# Designing a minibinder against a HigA family antidote protein

The starting design is a helical minibinder of 68 residues, modelled against a bacterial addiction module antidote protein of the HigA family. None of these binders has been made or tested, and every structure and effect on binding is a prediction.

Target sequence: MDNKKRPYRAIPPGEILKEELDTRGWTQGDFAEITGKPLQAINAIIIGKKAITPETAILFSEALGTSPEFWLNLEDSYRNDRR

Starting design: PPFFFAFFAEFYSEELRRFARAIETARDREELERLLEEIKEALEKTHDGDVRVLLRFMIREVERRLAQ

Structure prediction before any mutation:
């Protein structure tokens, strides 16, 4: 069943996160240690199996120098596009 | 409201919106190479952390297309 015909590609938040970690030379394990989240949780977010929650967005913003809204807005955009 | 790549970038600036649309519409290598240089220059001038992450993501997307 496929009802996702769209003219634009929604950006998964995990894809942006992965590229940013690669740019910084950080492994997912490094990022887990920096944010205090389990590695399994970081991986699940990157591969798109887990949503970014407000608490997680704050941690990401502090670790990466963004606003928390950056991650929450990406998550909202991706979730709306998938539905 | 739904966010598209160009639409999300517009939230931050007209320049980011232009870059996102240019990535979506670029059709040849010369266009991509010019765009890459413009985005890199913008990254050097930008101090906003949100914008910097978006610009870096755009750079890697253009680089991926140029590598094909």
């Amino acid at each position: 069943m496929d009802n996702k015909k769209r003219p634009y590609r929604a950006i998964p938040p995990g894809e942006i996160l992965k590229e940013e970690l690669d740019t910084r030379g950080w492994t997912q394990g490094d990022f887990a240690e920096i944010t205090g989240k389990p590695l399994q949780a970081i991986n699940a977010i990157i591969i798109g199996k887990k949503a970014i929650t407000p608490e997680t967005a704050i941690l990401f913003s502090e670790a990466l120098g963004t606003s928390p809204e950056f991650w929450l807005n990406l998550e909202d955009s991706y979730r709306n596009d998938r539905r | 409201p739904p966010f598209f790549f160009a639409f999300f970038a517009e939230f931050y600036s007209e320049e980011l919106r232009r870059f996102a649309r240019a990535i979506e519409t670029a059709r040849d290598r010369e266009e991509l190479e010019r765009l890459l240089e413009e985005i890199k220059e913008a990254l050097e001038k930008t101090h906003d952390g949100d914008v910097r992450v978006l610009l870096r993501f755009m750079i890697r997307e253009v680089e991926r297309r140029l590598a094909q």

The binder sits on the target mainly through helices 1 and 4. In the opening loop, Phe3 and Phe4 rest against target Ser77 and Tyr8, respectively. On helix 1, Phe5 meets target Ile11, Phe8 lies across target Phe70, Asn73 and Leu74, and Tyr12 also reaches Phe70.

On helix 4, Asp50 hydrogen bonds to target Ser67, and it joins Val53 and Leu54 around target Phe70. Binder Phe57 covers target Ile11, Glu15, Ile16 and Glu19. Binder Arg56 forms a salt bridge with target Glu20, while Arg60 and Arg64 pair with target Glu19.

Each design makes one swap in the baseline, meaning the best design so far.

## Helix 3 and the aromatic face of helix 1

Swapping binder Ile39 to Leu leaves the design level with the baseline. Neither side chain at this helix 3 position keeps contact with the target, and the two are alike in size and hydrophobicity. Ile39 stays.

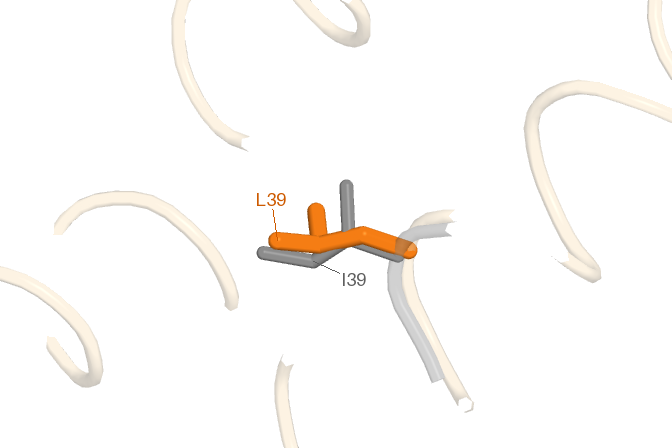
Binder Ile39 to Leu, with the old side chain gray and the new one orange; target residues, blue in close-ups, are too distant to appear here. Throughout, dashed lines are the polar contacts of just the one model drawn; a bond that most other predictions lack is treated as absent in the text.

Binder Lys45 to Glu is neither favored nor disfavored by the calculation. The swap reverses a charge on helix 3, but neither residue engages the target, which probably explains the indifference.

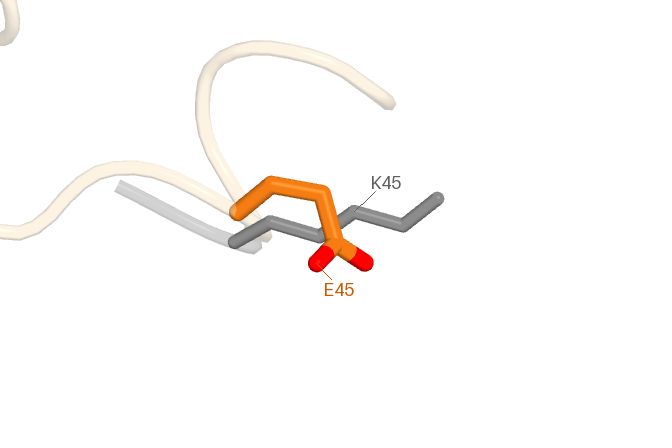
Binder Lys45 to Glu, with no target residue near enough to draw.

Binder Phe8 to Leu scores about the same as the baseline. The ring lies against target Phe70, Asn73 and Leu74, and the smaller leucine holds none of these contacts. Meanwhile binder Phe7 reaches target Ser77 and binder Phe11 reaches target Asn73, so neighboring rings may make up the loss. Phe8 is retained.

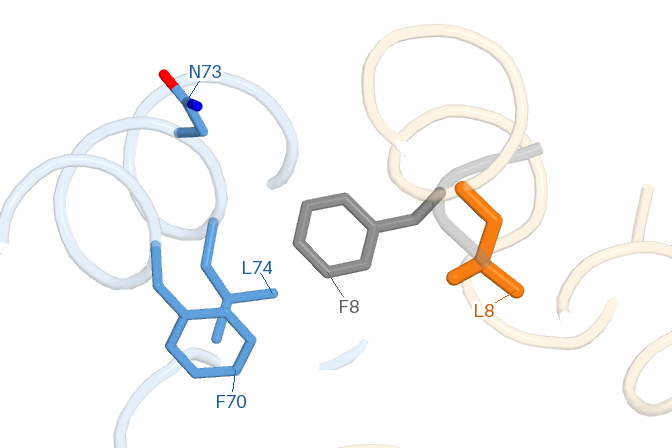
Binder Phe8 to Leu beside target Phe70, Asn73 and Leu74.

Changing binder Phe5 to Ile has no clear effect on the predicted stability of the complex. The contact with target Ile11 goes, while binder Phe3 settles against target Tyr8 and binder Phe4 against target Arg9 and Ala10. This end of the binder seems able to trade one set of contacts for another. The baseline is unchanged.

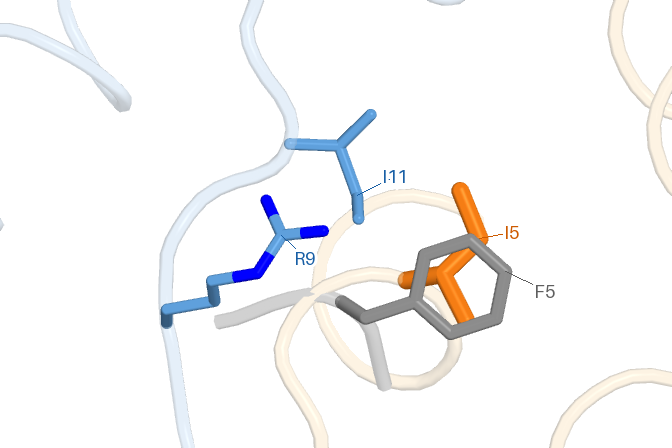
Binder Phe5 to Ile near target Arg9 and Ile11.

## The margins of the interface

With binder Lys45 to Arg, the design scores alongside the baseline. Arginine keeps the positive charge and, like lysine and glutamate here, finds no lasting partner on the target. Charge at this position appears to matter little.

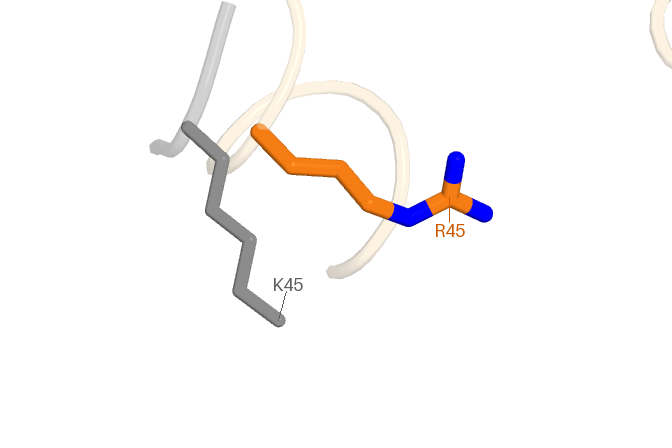
Binder Lys45 to Arg, with the target too far away to be shown.

The calculation shows no preference when binder Glu24 is swapped to Gln. In this baseline the glutamate on helix 2 has no persistent target contact, and the neutral amide only grazes target Pro7, apparently too lightly to count.

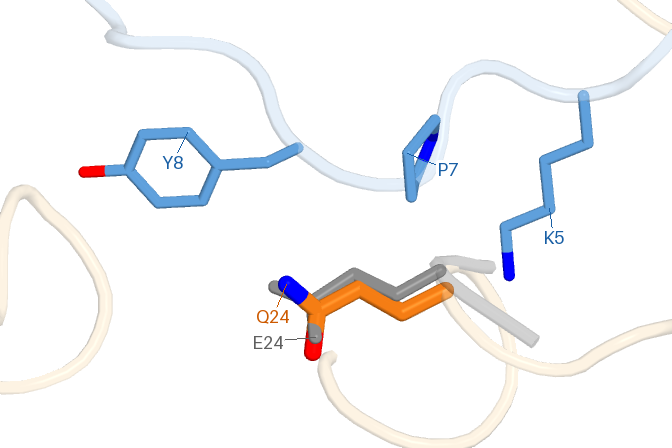
Binder Glu24 to Gln near target Lys5, Pro7 and Tyr8.

Binder Arg64 to His comes out even with the baseline. The salt bridge to target Glu19 disappears and histidine makes no steady contact in its place, although binder Phe11 picks up target Asn73. The bridge may be dispensable because binder Arg60 already pairs with the same glutamate. The starting design is still the baseline.

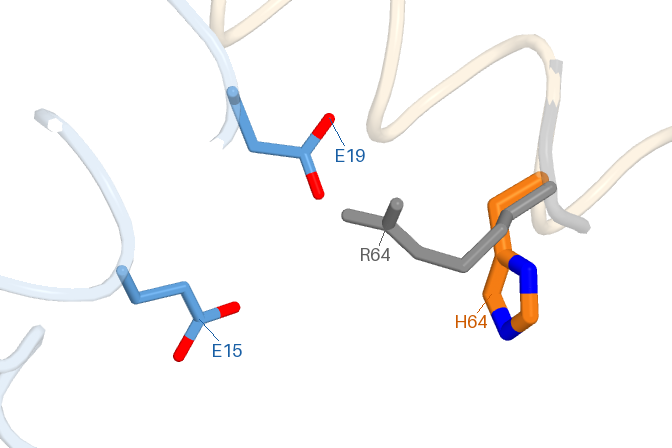
Binder Arg64 to His beside target Glu15 and Glu19.

## The opening loop

Binder Phe4 to Asp scores above the baseline. The phenyl ring rests on target Tyr8, whereas the aspartate only brushes target Pro7, Tyr8 and Arg9, so the contacts alone do not explain the gain. A small acidic residue may suit a loop next to this basic stretch of the target, though no salt bridge is seen. Asp4 is carried forward in the new baseline.

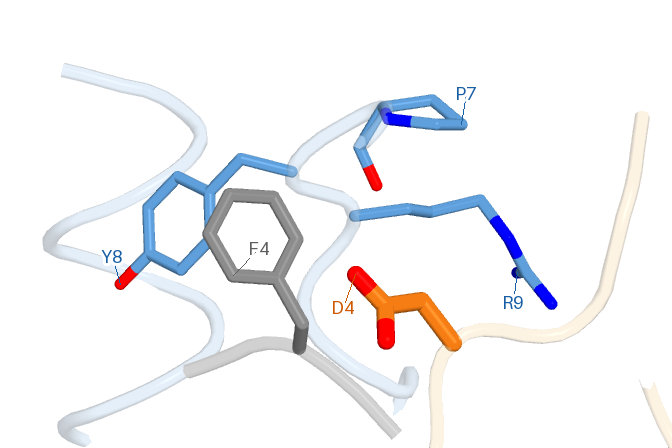
Binder Phe4 to Asp near target Pro7, Tyr8 and Arg9, with the old binder laid onto the new pose.

## The middle of helix 4 and the start of helix 1

Swapping binder Arg56 to His is predicted to stabilize the complex. Arginine makes a salt bridge with target Glu20 and touches Thr23, but it also brings its positive charge close to target Arg24. Histidine hydrogen bonds to Glu20 and lies against both Glu20 and Thr23, and binder Arg60 gains a salt bridge with target Asp22.

A likely reading is that the shorter, mostly neutral ring keeps a polar link while relieving the repulsion. The baseline now carries both Asp4 and His56.

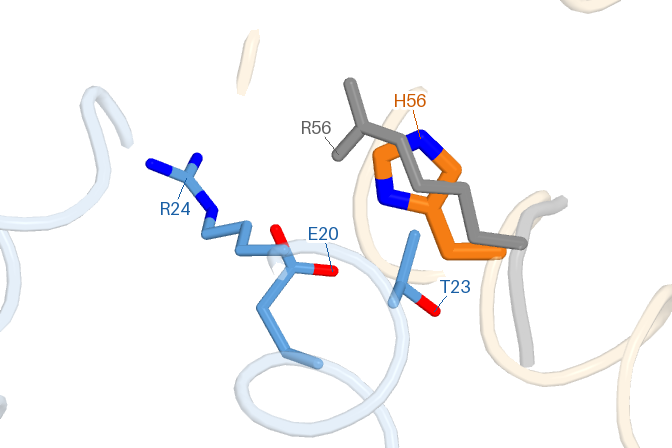
Binder Arg56 to His among target Glu20, Thr23 and Arg24.

Binder Val53 to Ile scores below this baseline. Valine fits against target Glu20, Thr66 and Phe70, and isoleucine keeps these contacts while extending to target Leu64. The extra reach brings no benefit, which suggests that valine already fills the available space.

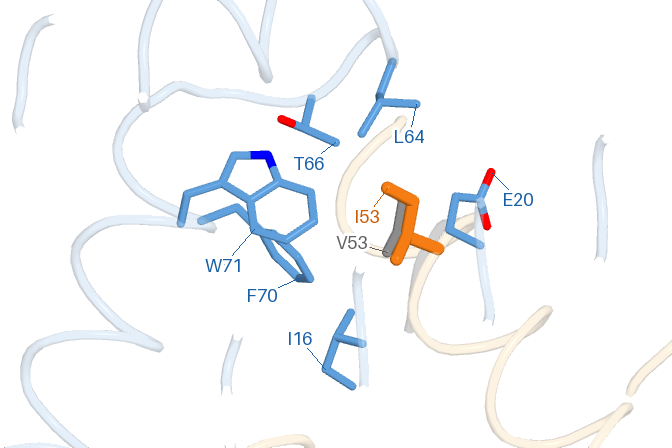
Binder Val53 to Ile, surrounded by target Ile16, Glu20, Leu64, Thr66, Phe70 and Trp71.

The calculation disfavors binder Phe7 to Pro. Phe7 has no regular target contact and proline only skims target Ser77, but the surroundings rearrange. Binder Pro2 gains a backbone hydrogen bond with target Arg9, and binder Phe3 meets target Pro12. Binder Phe8 leaves target Phe70 and Asn73 for Ile11, and binder Leu54 also loses Phe70.

Proline restricts the backbone and lacks an amide hydrogen, so it may reshape the start of helix 1 at the expense of the packing around target Phe70. The swap is dropped.

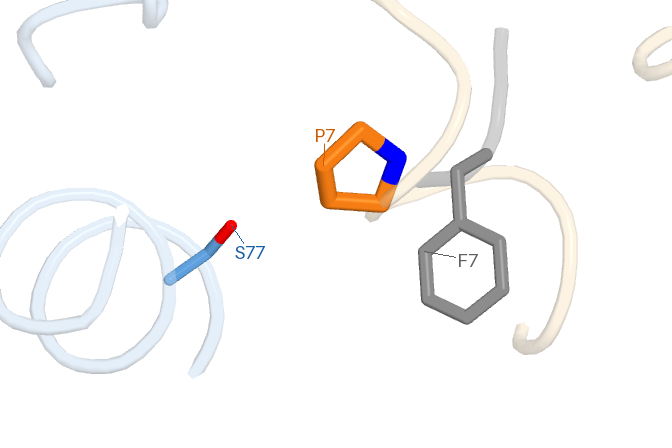
Binder Phe7 to Pro next to target Ser77.

Binder Phe57 to Tyr makes no appreciable difference to the prediction. Both rings lie on target Glu15, Ile16 and Glu19. Tyrosine adds a hydrogen bond to Glu15 but gives up the hydrophobic contact with target Ile11, and the two changes may cancel. Phe57 stays.

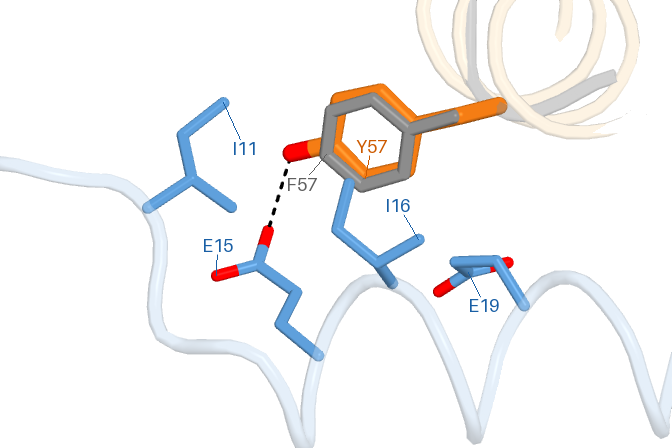
Binder Phe57 to Tyr against target Ile11, Glu15, Ile16 and Glu19.

Changing binder Val53 to Leu is predicted to destabilize the complex. Leucine retains target Glu20, Thr66 and Phe70 and also reaches Trp71. It branches differently from isoleucine yet also falls short, pointing to their shared extra bulk as the probable cause.

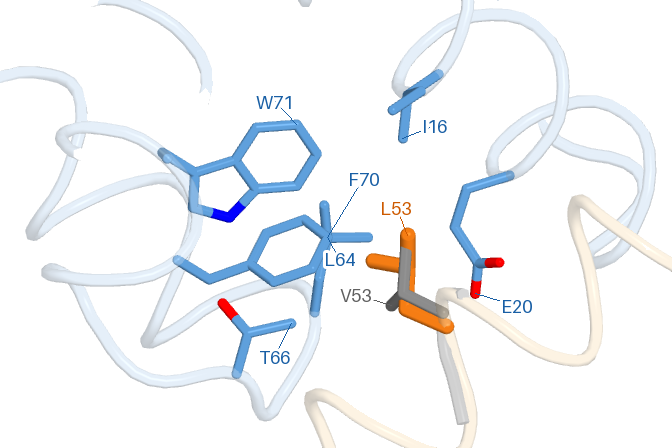
Binder Val53 to Leu, with target Ile16, Glu20, Leu64, Thr66, Phe70 and Trp71.

## Helix 2 and the first turns of helix 4

Binder Arg21 to Gln scores on a par with the baseline. Neither residue at this helix 2 position holds a contact with the target, so removing the charge seems to leave the interface undisturbed. Arg21 is kept.

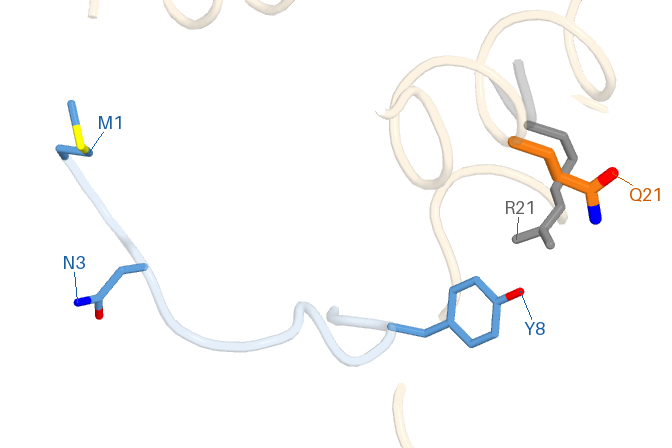
Binder Arg21 to Gln near target Met1, Asn3 and Tyr8.

Binder Asp50 to Asn is disfavored by the calculation. Both residues sit against target Thr66 and Phe70 and hydrogen bond to the backbone and side chain of target Ser67, so the contact pattern does not account for the difference. Charge may do so, since a carboxylate generally accepts stronger hydrogen bonds than a neutral amide.

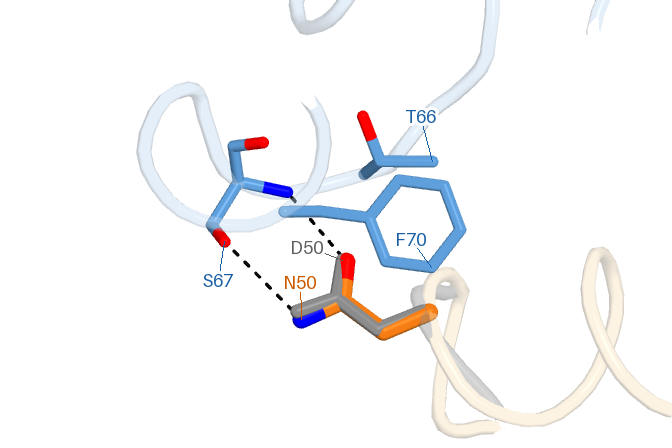
Binder Asp50 to Asn beside target Thr66, Ser67 and Phe70.

With binder Val53 to Phe, the design scores far below the baseline. The ring adds target Ile16 and Trp71 to valine's contacts, but its neighbors are disturbed. Binder His56 loses its hydrogen bond to target Glu20 and its contact with Thr23, and binder Arg60 takes up both partners. Binder Phe57 also comes away from target Glu15. As with isoleucine and leucine, crowding is the likely problem, here perhaps enough to shift helix 4.

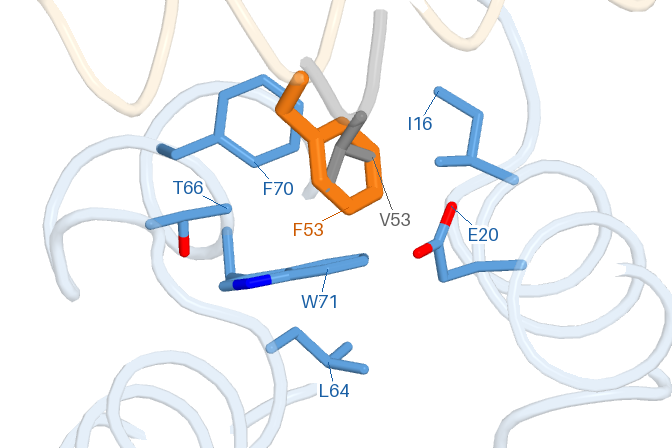
Binder Val53 to Phe among target Ile16, Glu20, Leu64, Thr66, Phe70 and Trp71.

Binder Asp50 to Phe is predicted to destabilize the complex greatly. The variant cannot be placed reliably on the target, so its contacts are unknown. A phenyl ring cannot reproduce the aspartate's hydrogen bonds to target Ser67, and it may also be too large for the space by target Thr66 and Phe70.

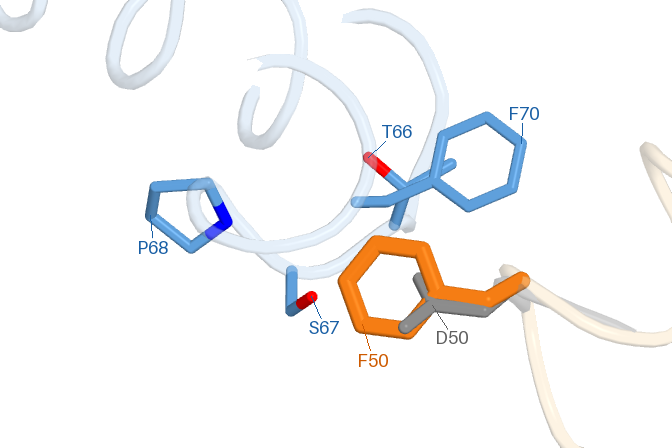
Binder Asp50 to Phe, laid onto the earlier design's pose beside target Thr66, Ser67, Pro68 and Phe70.

Swapping binder Glu24 to Phe puts the design below the baseline. In the current baseline the glutamate leans on target Tyr8, and phenylalanine does the same, leaving no clear explanation in the contacts. Glutamine is tolerated in the starting design, so a bulky hydrophobic group at this edge is a more plausible cause than the lost charge.

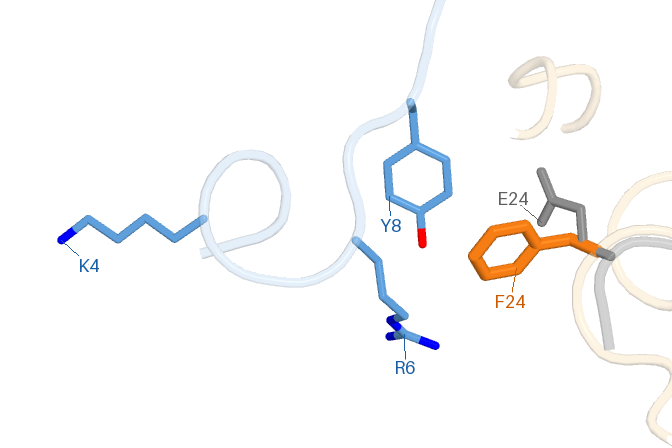
Binder Glu24 to Phe near target Lys4, Arg6 and Tyr8.

The calculation strongly disfavors binder Gly49 to Tyr. Glycine makes only glancing contact with target Gly65 and Thr66, while tyrosine presses against both. Binder Phe3 gains target Pro12, but binder Tyr12 loses target Phe70. Having no side chain here probably lets helix 4 approach the target loop closely, and a large ring may obstruct that approach.

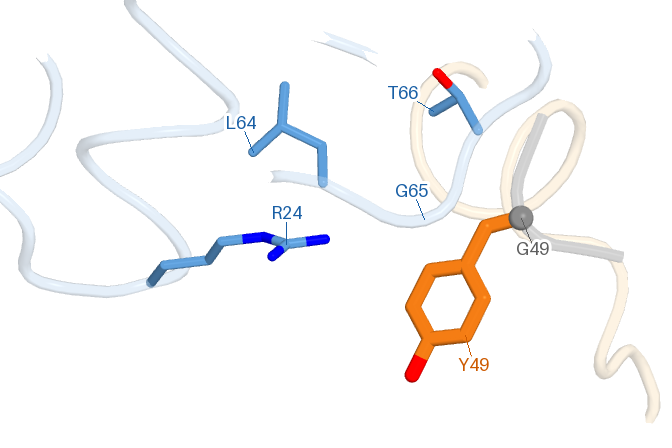
Binder Gly49 to Tyr by target Arg24, Leu64, Gly65 and Thr66.

## The whole interface

The best design carries Phe4 to Asp and Arg56 to His. It scores far above the starting design, and its interface is predicted with confidence.

Final design: PPFDFAFFAEFYSEELRRFARAIETARDREELERLLEEIKEALEKTHDGDVRVLLHFMIREVERRLAQ

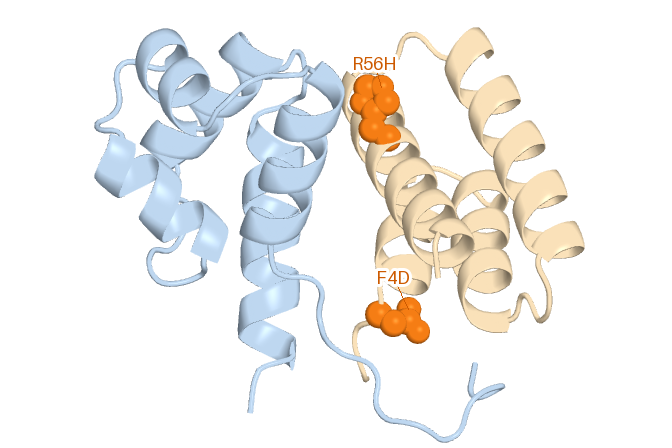
The final complex, with the target pale blue, the binder pale orange, and the changed binder side chains Asp4 and His56 as orange spheres.

The predictions favor a binder that covers the target's hydrophobic surface, with Phe8, Tyr12, Val53 and Leu54 around target Phe70, and Phe5 and Phe57 by target Ile11. Parts of this cover are forgiving: taken singly, Ile at binder position 5, Leu at 8 and Tyr at 57 are tolerated.

At the polar edges, the calculation prefers Asp to Phe at binder position 4. At position 56 it prefers His, which bonds to target Glu20 without placing a full positive charge beside target Arg24. Binder Arg60 pairs with target Glu19 and Asp22, while the salt bridge from binder Arg64 appears optional.

The first turns of helix 4 are the most demanding part. There the predictions favor Gly at 49, a charged hydrogen bond acceptor such as Asp at 50, and a hydrophobic side chain no larger than Val at 53. They argue against adding bulk at these positions, even when it brings new contacts, and against neutralizing Asp50, putting proline at binder position 7 or placing phenylalanine at 24.